Designing a minibinder against a Mucilaginibacter condensation domain-containing protein

An arginine stood out at one end of the target site, set apart from an exposed strand edge and a neighboring patch of leucine and phenylalanine. The target was a condensation domain-containing protein from Mucilaginibacter, and the binder was a 63-residue minibinder. Every structure and outcome described here came from computation, and none was measured in a laboratory.

Target sequence: MQILRIGKVMWSHDYDLATLGLANEVGALFSFTPPTHHYNGEIILTPKSIVLDGDGYEHIPLDDLEQLYLGFDEFYKRSMVRNNGIFWQPLRLRYRIKDELATIYLIIDHTLFGAKNQMWFNILKQLLAR

Starting binder sequence: MPSFSFRRIEFIFPASRDSFEEGKEFADRIRRRSPDRNAFRLSKSPSRDADGRRLLRLVLERE

Predicted starting complex, target first:
């Protein structure tokens, strides 16, 4: 297995976020806690796939990607990150699993000052367009 | 040269002066570097998120 890039990642599925209440949103706004997430581990980019491996596991073939979105939505809201998302945004992937479309939110190499989501978005964009 | 079987993929991100310039450079790179640049089509369009903030949408479609 060839590794093109590796990083630290926190992630959630849309259905994980759908169960959150208002208390979690307020907590993220007023503290230096990590952004909202359900799993954390490593993100591994290979020539054919994205692998998330930690306290959860996901294997995402690049051929199954349908959308990459750098931004907020009805599930991952601006209130779930510090400074209302001025400095960085979650990287949302939509990809096929059999006949269904899965939605997952990534936060890559997060620090107090941001995340590498923009960098990974650009790397994937260039890789997929080859 | 890697080849992917996707039929259509979307890249959506915040619109800014820098991101529009990155979009132009990306489109130019596709035109210059791929001898089979007709293998897929690139299109760009504006969009807005739920808060009304401007987004840029890039769509790659394979024929």

In the starting model, the binder's first strand paired with the target's strand edge, with backbone hydrogen bonds running from binder E10 and I12 to target E66, L68 and L70. Binder F11 lay among target L68, F121, K125 and L128, and the binder's helix rested near target A129. Binder D49, D51 and R53 gathered around the arginine, target R78. A script chose the edits, all in the binder, and each mutant was compared with the best design up to that point, called the parent sequence.

Relative to the parent sequence, the first edit, S5->H, seemed to leave predicted complex formation unaffected. In the binder's N-terminal loop, serine had hydrogen-bonded to target D63 through both backbone and side chain. Histidine kept only the backbone bond, which suggested that the hydroxyl contributed little. The edit was not kept.

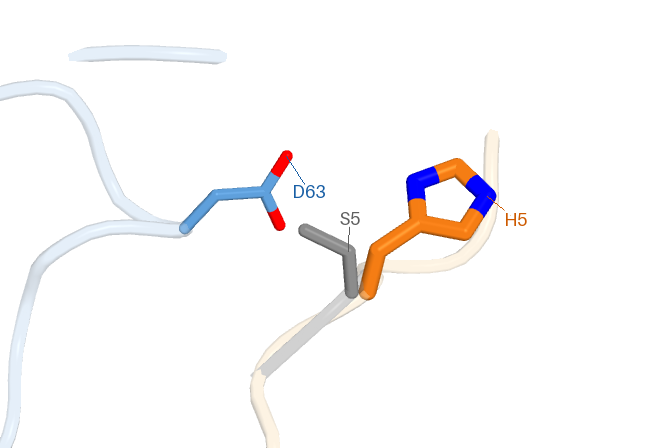
S5->H beside target D63, with the old side chain in gray, the new one in orange and target residues in blue. Throughout, dashed lines are the polar contacts of just the one model drawn; only those that persist from model to model count as bonds in the text.

In the mutant carrying E10->N and R53->Q, predicted recognition of the target was about equal to that of the parent sequence. Binder N10 preserved the strand pairing but lost its contacts with target Q67, and binder I9 drew away from target E66 and L68. On the binder's third strand, Q53 removed a positive charge near target R78 without making a lasting contact. A loss and a gain may have cancelled, or both may have been minor. Neither edit was kept.

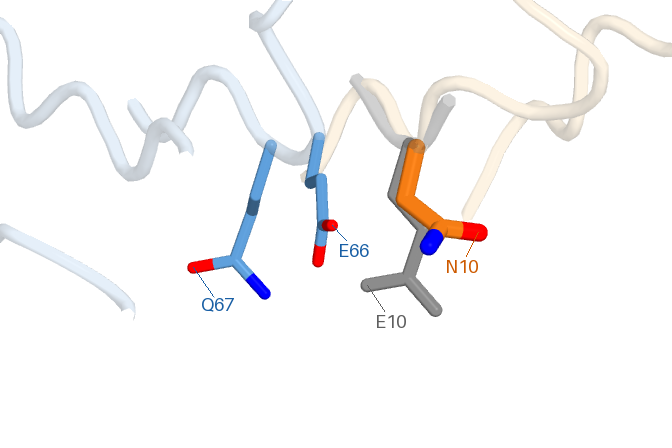
E10->N with target E66 and Q67.

Together, A50->P and R53->Y pushed predicted binding upward. In a binder loop, P50 reached target D73, where alanine had made no stable contact. Binder Y53 lay against target R78, as arginine had, but without the like charge, and it hydrogen-bonded to target N84. An aromatic ring is generally a good neighbor for a guanidinium group, and proline can stiffen a loop, so either edit could have helped. Both entered the parent sequence.

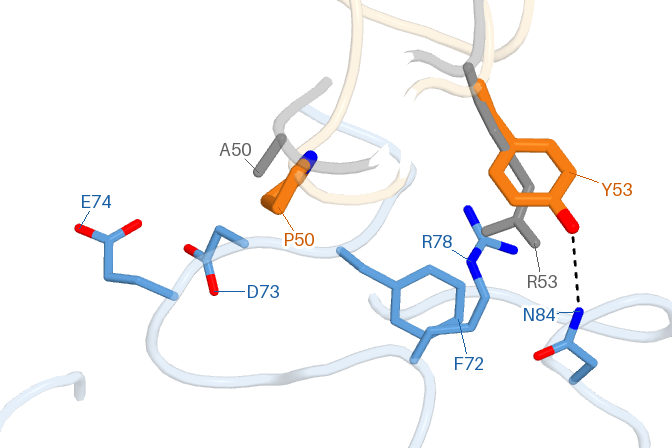
A50->P and R53->Y with target F72, D73, E74, R78 and N84.

The edit S3->K was flagged as possibly making no difference to predicted affinity. Near the binder's N-terminus, serine had only grazed target R130, and lysine found no lasting partner. There seemed to be little interaction to lose, and S3 stayed.

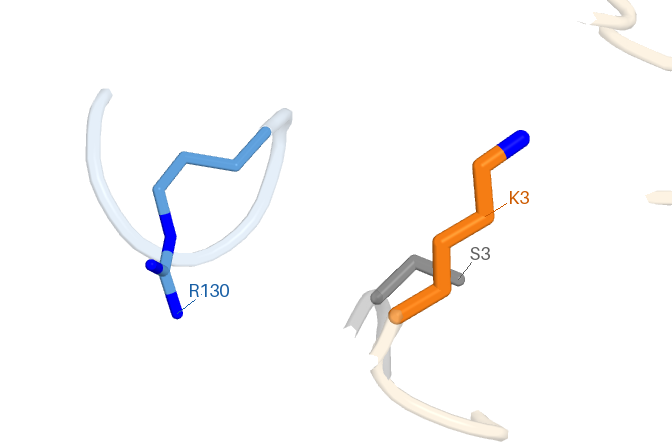
S3->K with target R130.

The S5->R mutant showed essentially unchanged binding in the prediction. In this parent's model, binder S5 only brushed target D63, while arginine made a backbone hydrogen bond to it, a contact that needs no particular side chain. Binder R33 also came near the like charge of target R130. The edit was set aside.

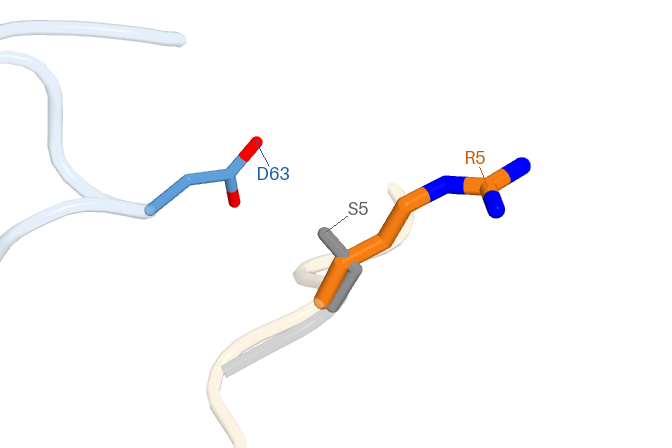
S5->R with target D63.

Relative to the parent sequence, D51->K seemed to disfavor complex formation in the model. The binder's loop aspartate had rested against target R78 and formed a salt bridge with it, and lysine lost both interactions. Replacing a complementary charge with a repelling one was the likely cause, and D51 was retained.

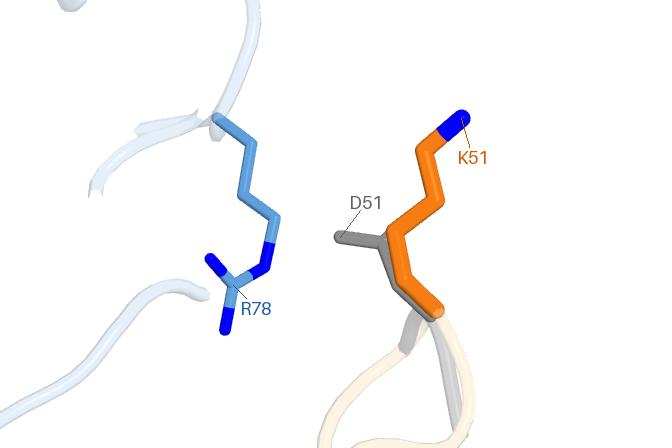
D51->K with target R78.

In the A27->L mutant, predicted recognition of the target improved over the parent sequence. Neither residue at this position on the binder's helix held a contact with the target, and the only change elsewhere was that binder E10 stopped leaning on target Q67. The contacts did not explain the gain, although a larger hydrophobic side chain might have supported the binder's own fold. L27 was carried forward.

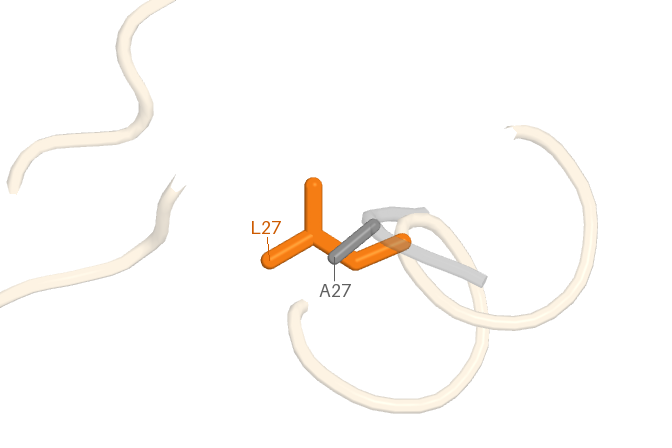
A27->L, with no target residue close enough to be drawn.

Tried again on the new parent sequence, S5->R moved predicted binding basically nowhere. Here binder S5 had made backbone and side-chain hydrogen bonds to target D63, whereas arginine merely skimmed that residue. Those bonds again appeared dispensable, and the parent sequence stayed as it was.

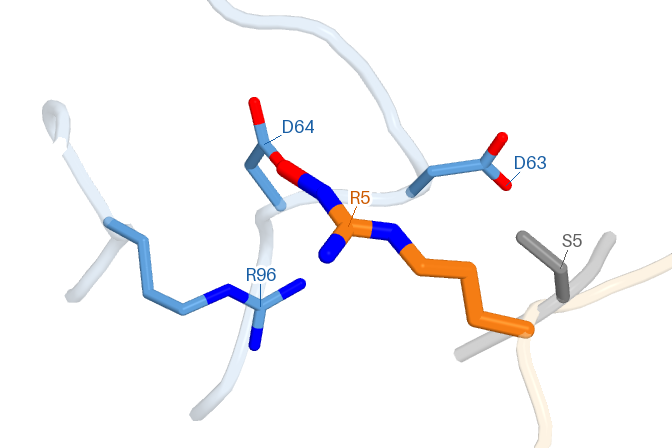
S5->R with target D63, D64 and R96.

The edit S34->F registered as possibly neutral for computed affinity. In the loop after the binder's helix, serine had held no target contact, and phenylalanine made only glancing ones with target A129 and R130. Elsewhere, binder E10 regained its packing with target Q67 and binder Y53 its hydrogen bond to target N84, while binder L60 left target A129. The ring apparently found no pocket to fill, and it was not kept.

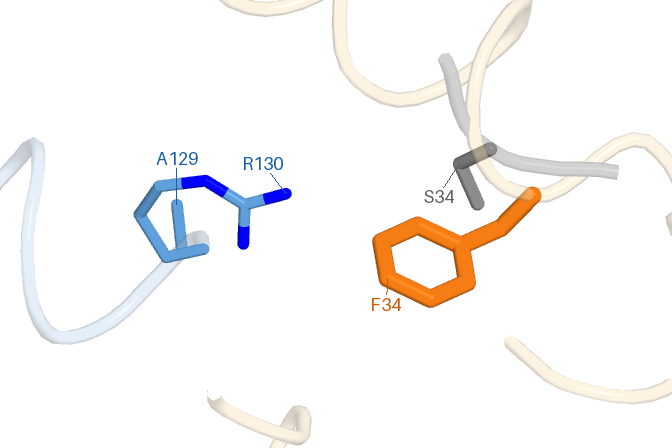
S34->F with target A129 and R130.

The F11->Y mutant showed reduced predicted binding to the target. On the binder's first strand, tyrosine still touched target F121 and K125 and added a hydrogen bond to K125, but it lost phenylalanine's contacts with target L68 and L128. Despite some new contacts elsewhere, its neighbors suffered too: binder I12 lost its backbone bond to target L70, and binder F13 came off target F121. The hydroxyl probably suited this greasy pocket poorly, displacing the ring and the strand with it. F11 stayed.

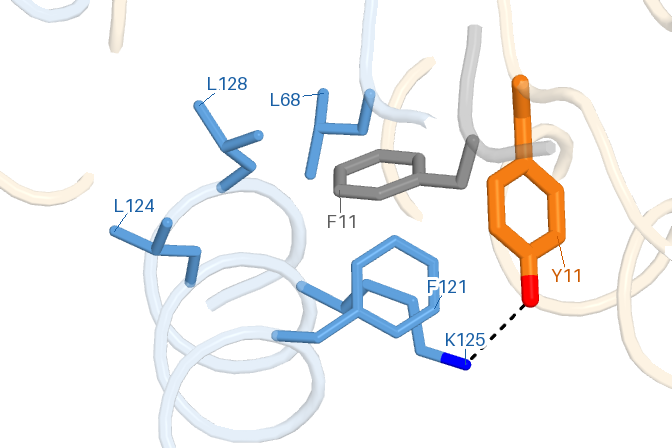
F11->Y with target L68, F121, L124, K125 and L128.

Compared with the parent sequence, L60->I seemed to favor modelled complex formation. Leucine on the binder's third strand had touched target A129, whereas isoleucine had no persistent target contact, and binder E10 settled back against target Q67. These small shifts offered no clear explanation. Beta-branched residues generally suit strands, so the benefit may have arisen within the binder. I60 joined the parent sequence.

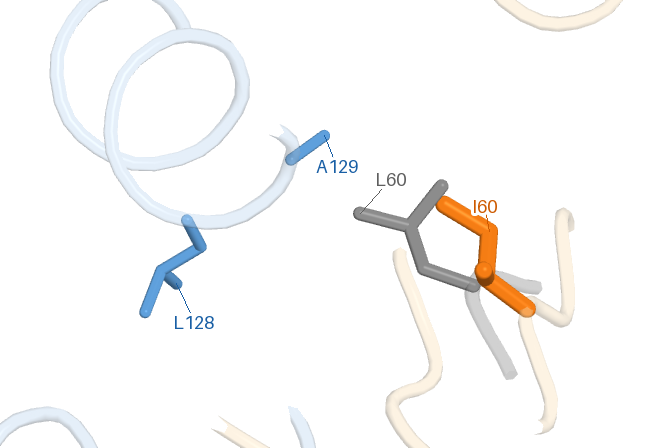
L60->I with target L128 and A129.

In the mutant combining S5->R and R29->H, predicted recognition was better than in the parent sequence. Where binder S5 had hardly reached target D63, R5 lay along target L62, D63 and L128 and hydrogen-bonded to the backbone of target P47. On the binder's helix, H29 exchanged arginine's hydrogen bond to target Q126 for one to the backbone of target A129. Binder I9 lost contact with target L128. Since S5->R alone had been neutral on earlier parents, H29 may have been responsible, but R5 now sat differently and H29 was never tested alone. Both edits were carried forward.

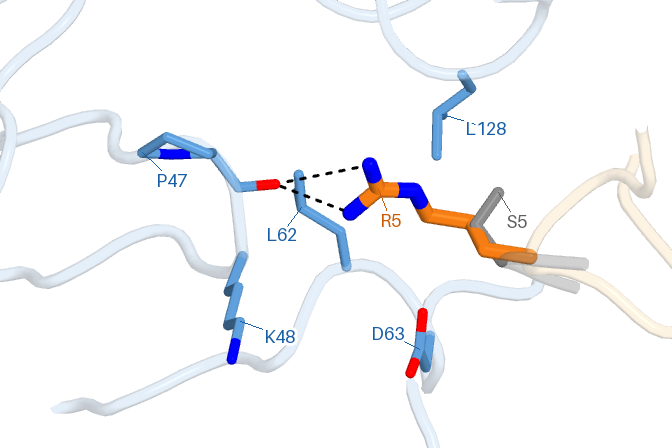
S5->R with target P47, K48, L62, D63 and L128.

The pair I30->V and R54->P pushed predicted binding downward. On the binder's helix, the shorter valine kept only a trace of isoleucine's contact with target A129. Binder position 54 held no target contact before or after, but proline lacks a backbone amide hydrogen and could have distorted the third strand. Binder F4 also lost target A129, and binder R5 lost target P47 and L62. The two edits could not be judged separately, and both were dropped.

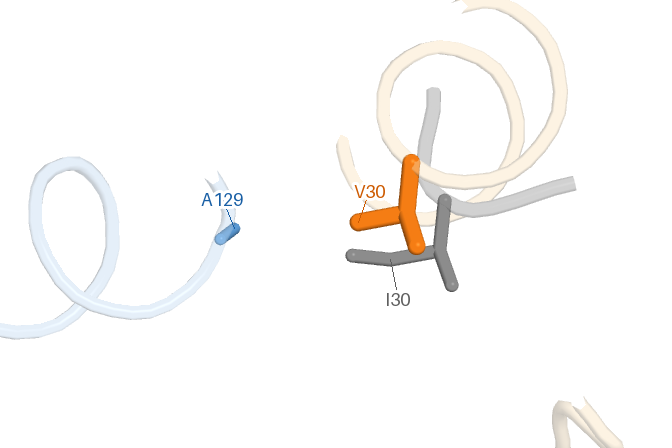
I30->V with target A129.

The mutant with F13->E and K24->R was flagged for a possible loss of predicted affinity. On the binder's first strand, E13 still touched target F121, and it added a hydrogen bond to target Q118 and a salt bridge with target K125. Position 24 on the binder's helix remained out of contact, while binder H29 lost its bond to target A129. The new polar contacts may not have repaid the cost of stripping water from a carboxylate beside a hydrophobic patch, although K24->R could also have contributed. Neither edit was kept.

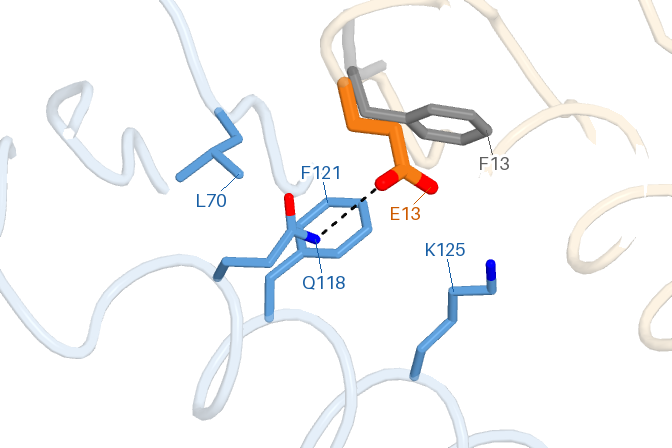
F13->E with target L70, Q118, F121 and K125.

The E10->D mutant showed weaker binding in the prediction. Aspartate preserved the binder's backbone pairing with target E66 and L68 and its contacts with target Q67, so the local picture did not explain the result. The losses appeared farther away, as binder R5 left target L62 and L128 and binder H29 lost its bond to target A129. Holding target Q67 with a shorter side chain might have shifted the binder, a strain that the earlier asparagine could have avoided by letting go. E10 was retained.

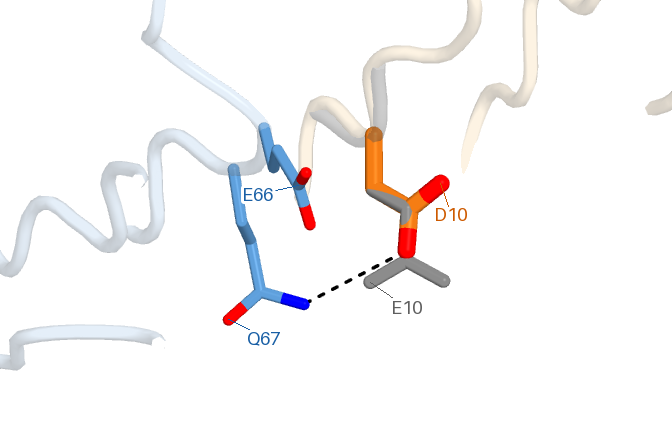
E10->D with target E66 and Q67.

Relative to the parent sequence, R8->K with D49->E seemed to disfavor predicted complex formation strongly. On the binder's first strand, R8 had only brushed target L65 and E66, and K8 brushed E66 alone. On its second strand, E49 kept the salt bridge with target R78, but binder Y53 lost its hydrogen bond to target N84, and binder R5 came away from target D63. The longer acid may have disturbed the arrangement around target R78, though neither edit was isolated and these changes hardly accounted for so large a drop. Both were discarded.

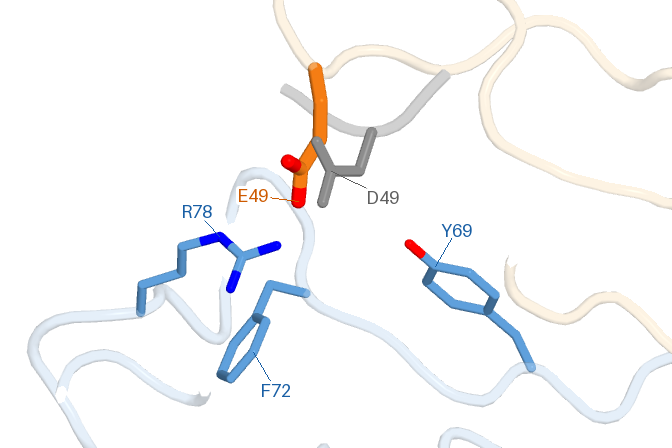
D49->E with target Y69, F72 and R78.

The best design overall carried S5->R, A27->L, R29->H, A50->P, R53->Y and L60->I. It was predicted to be far better than the starting binder, and its interface was modelled with confidence.

Final binder sequence: MPSFRFRRIEFIFPASRDSFEEGKEFLDHIRRRSPDRNAFRLSKSPSRDPDGYRLLRLVIERE

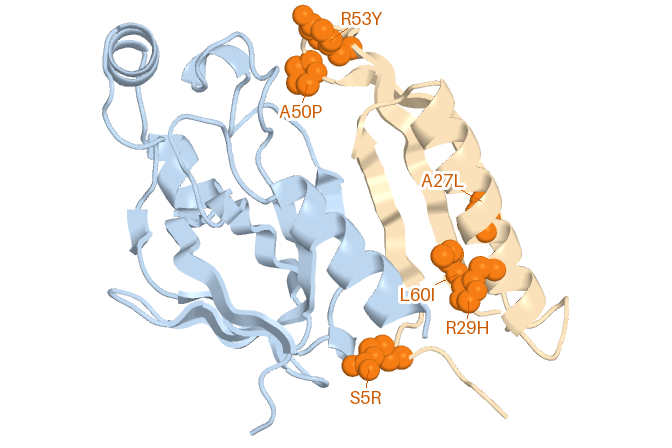
The whole final complex, with the target in pale blue, the binder in pale orange and the side chains that differ from the start as orange spheres.

The predictions favored a binder that paired its first strand with target E66, L68 and L70 through positions 10 and 12, with glutamate preferred over aspartate at 10. Hydrophobic side chains along that strand, binder I9, F11, I12, F13 and P14, covered the adjoining surface, and position 11 did better with phenylalanine than with tyrosine. Around target R78, the favored arrangement was two binder aspartates, D49 and D51, together with the jointly introduced P50 and Y53. At the other end, binder F26, H29 and I30 met target A129, while binder R5 reached toward target P47 and L62, an edit favored only in company with H29. Binder L27 and I60 were preferred even without direct target contacts.

The predictions argued against a positive charge at binder position 51 and an added hydroxyl at 11. With less certainty, because the edits came in pairs, they also argued against E13 with R24, V30 with P54, and above all K8 with E49. Single edits at binder loop positions 3, 5 and 34 brought no predicted gain, and neither an extra hydrogen bond nor a conserved charge was enough to make an edit safe.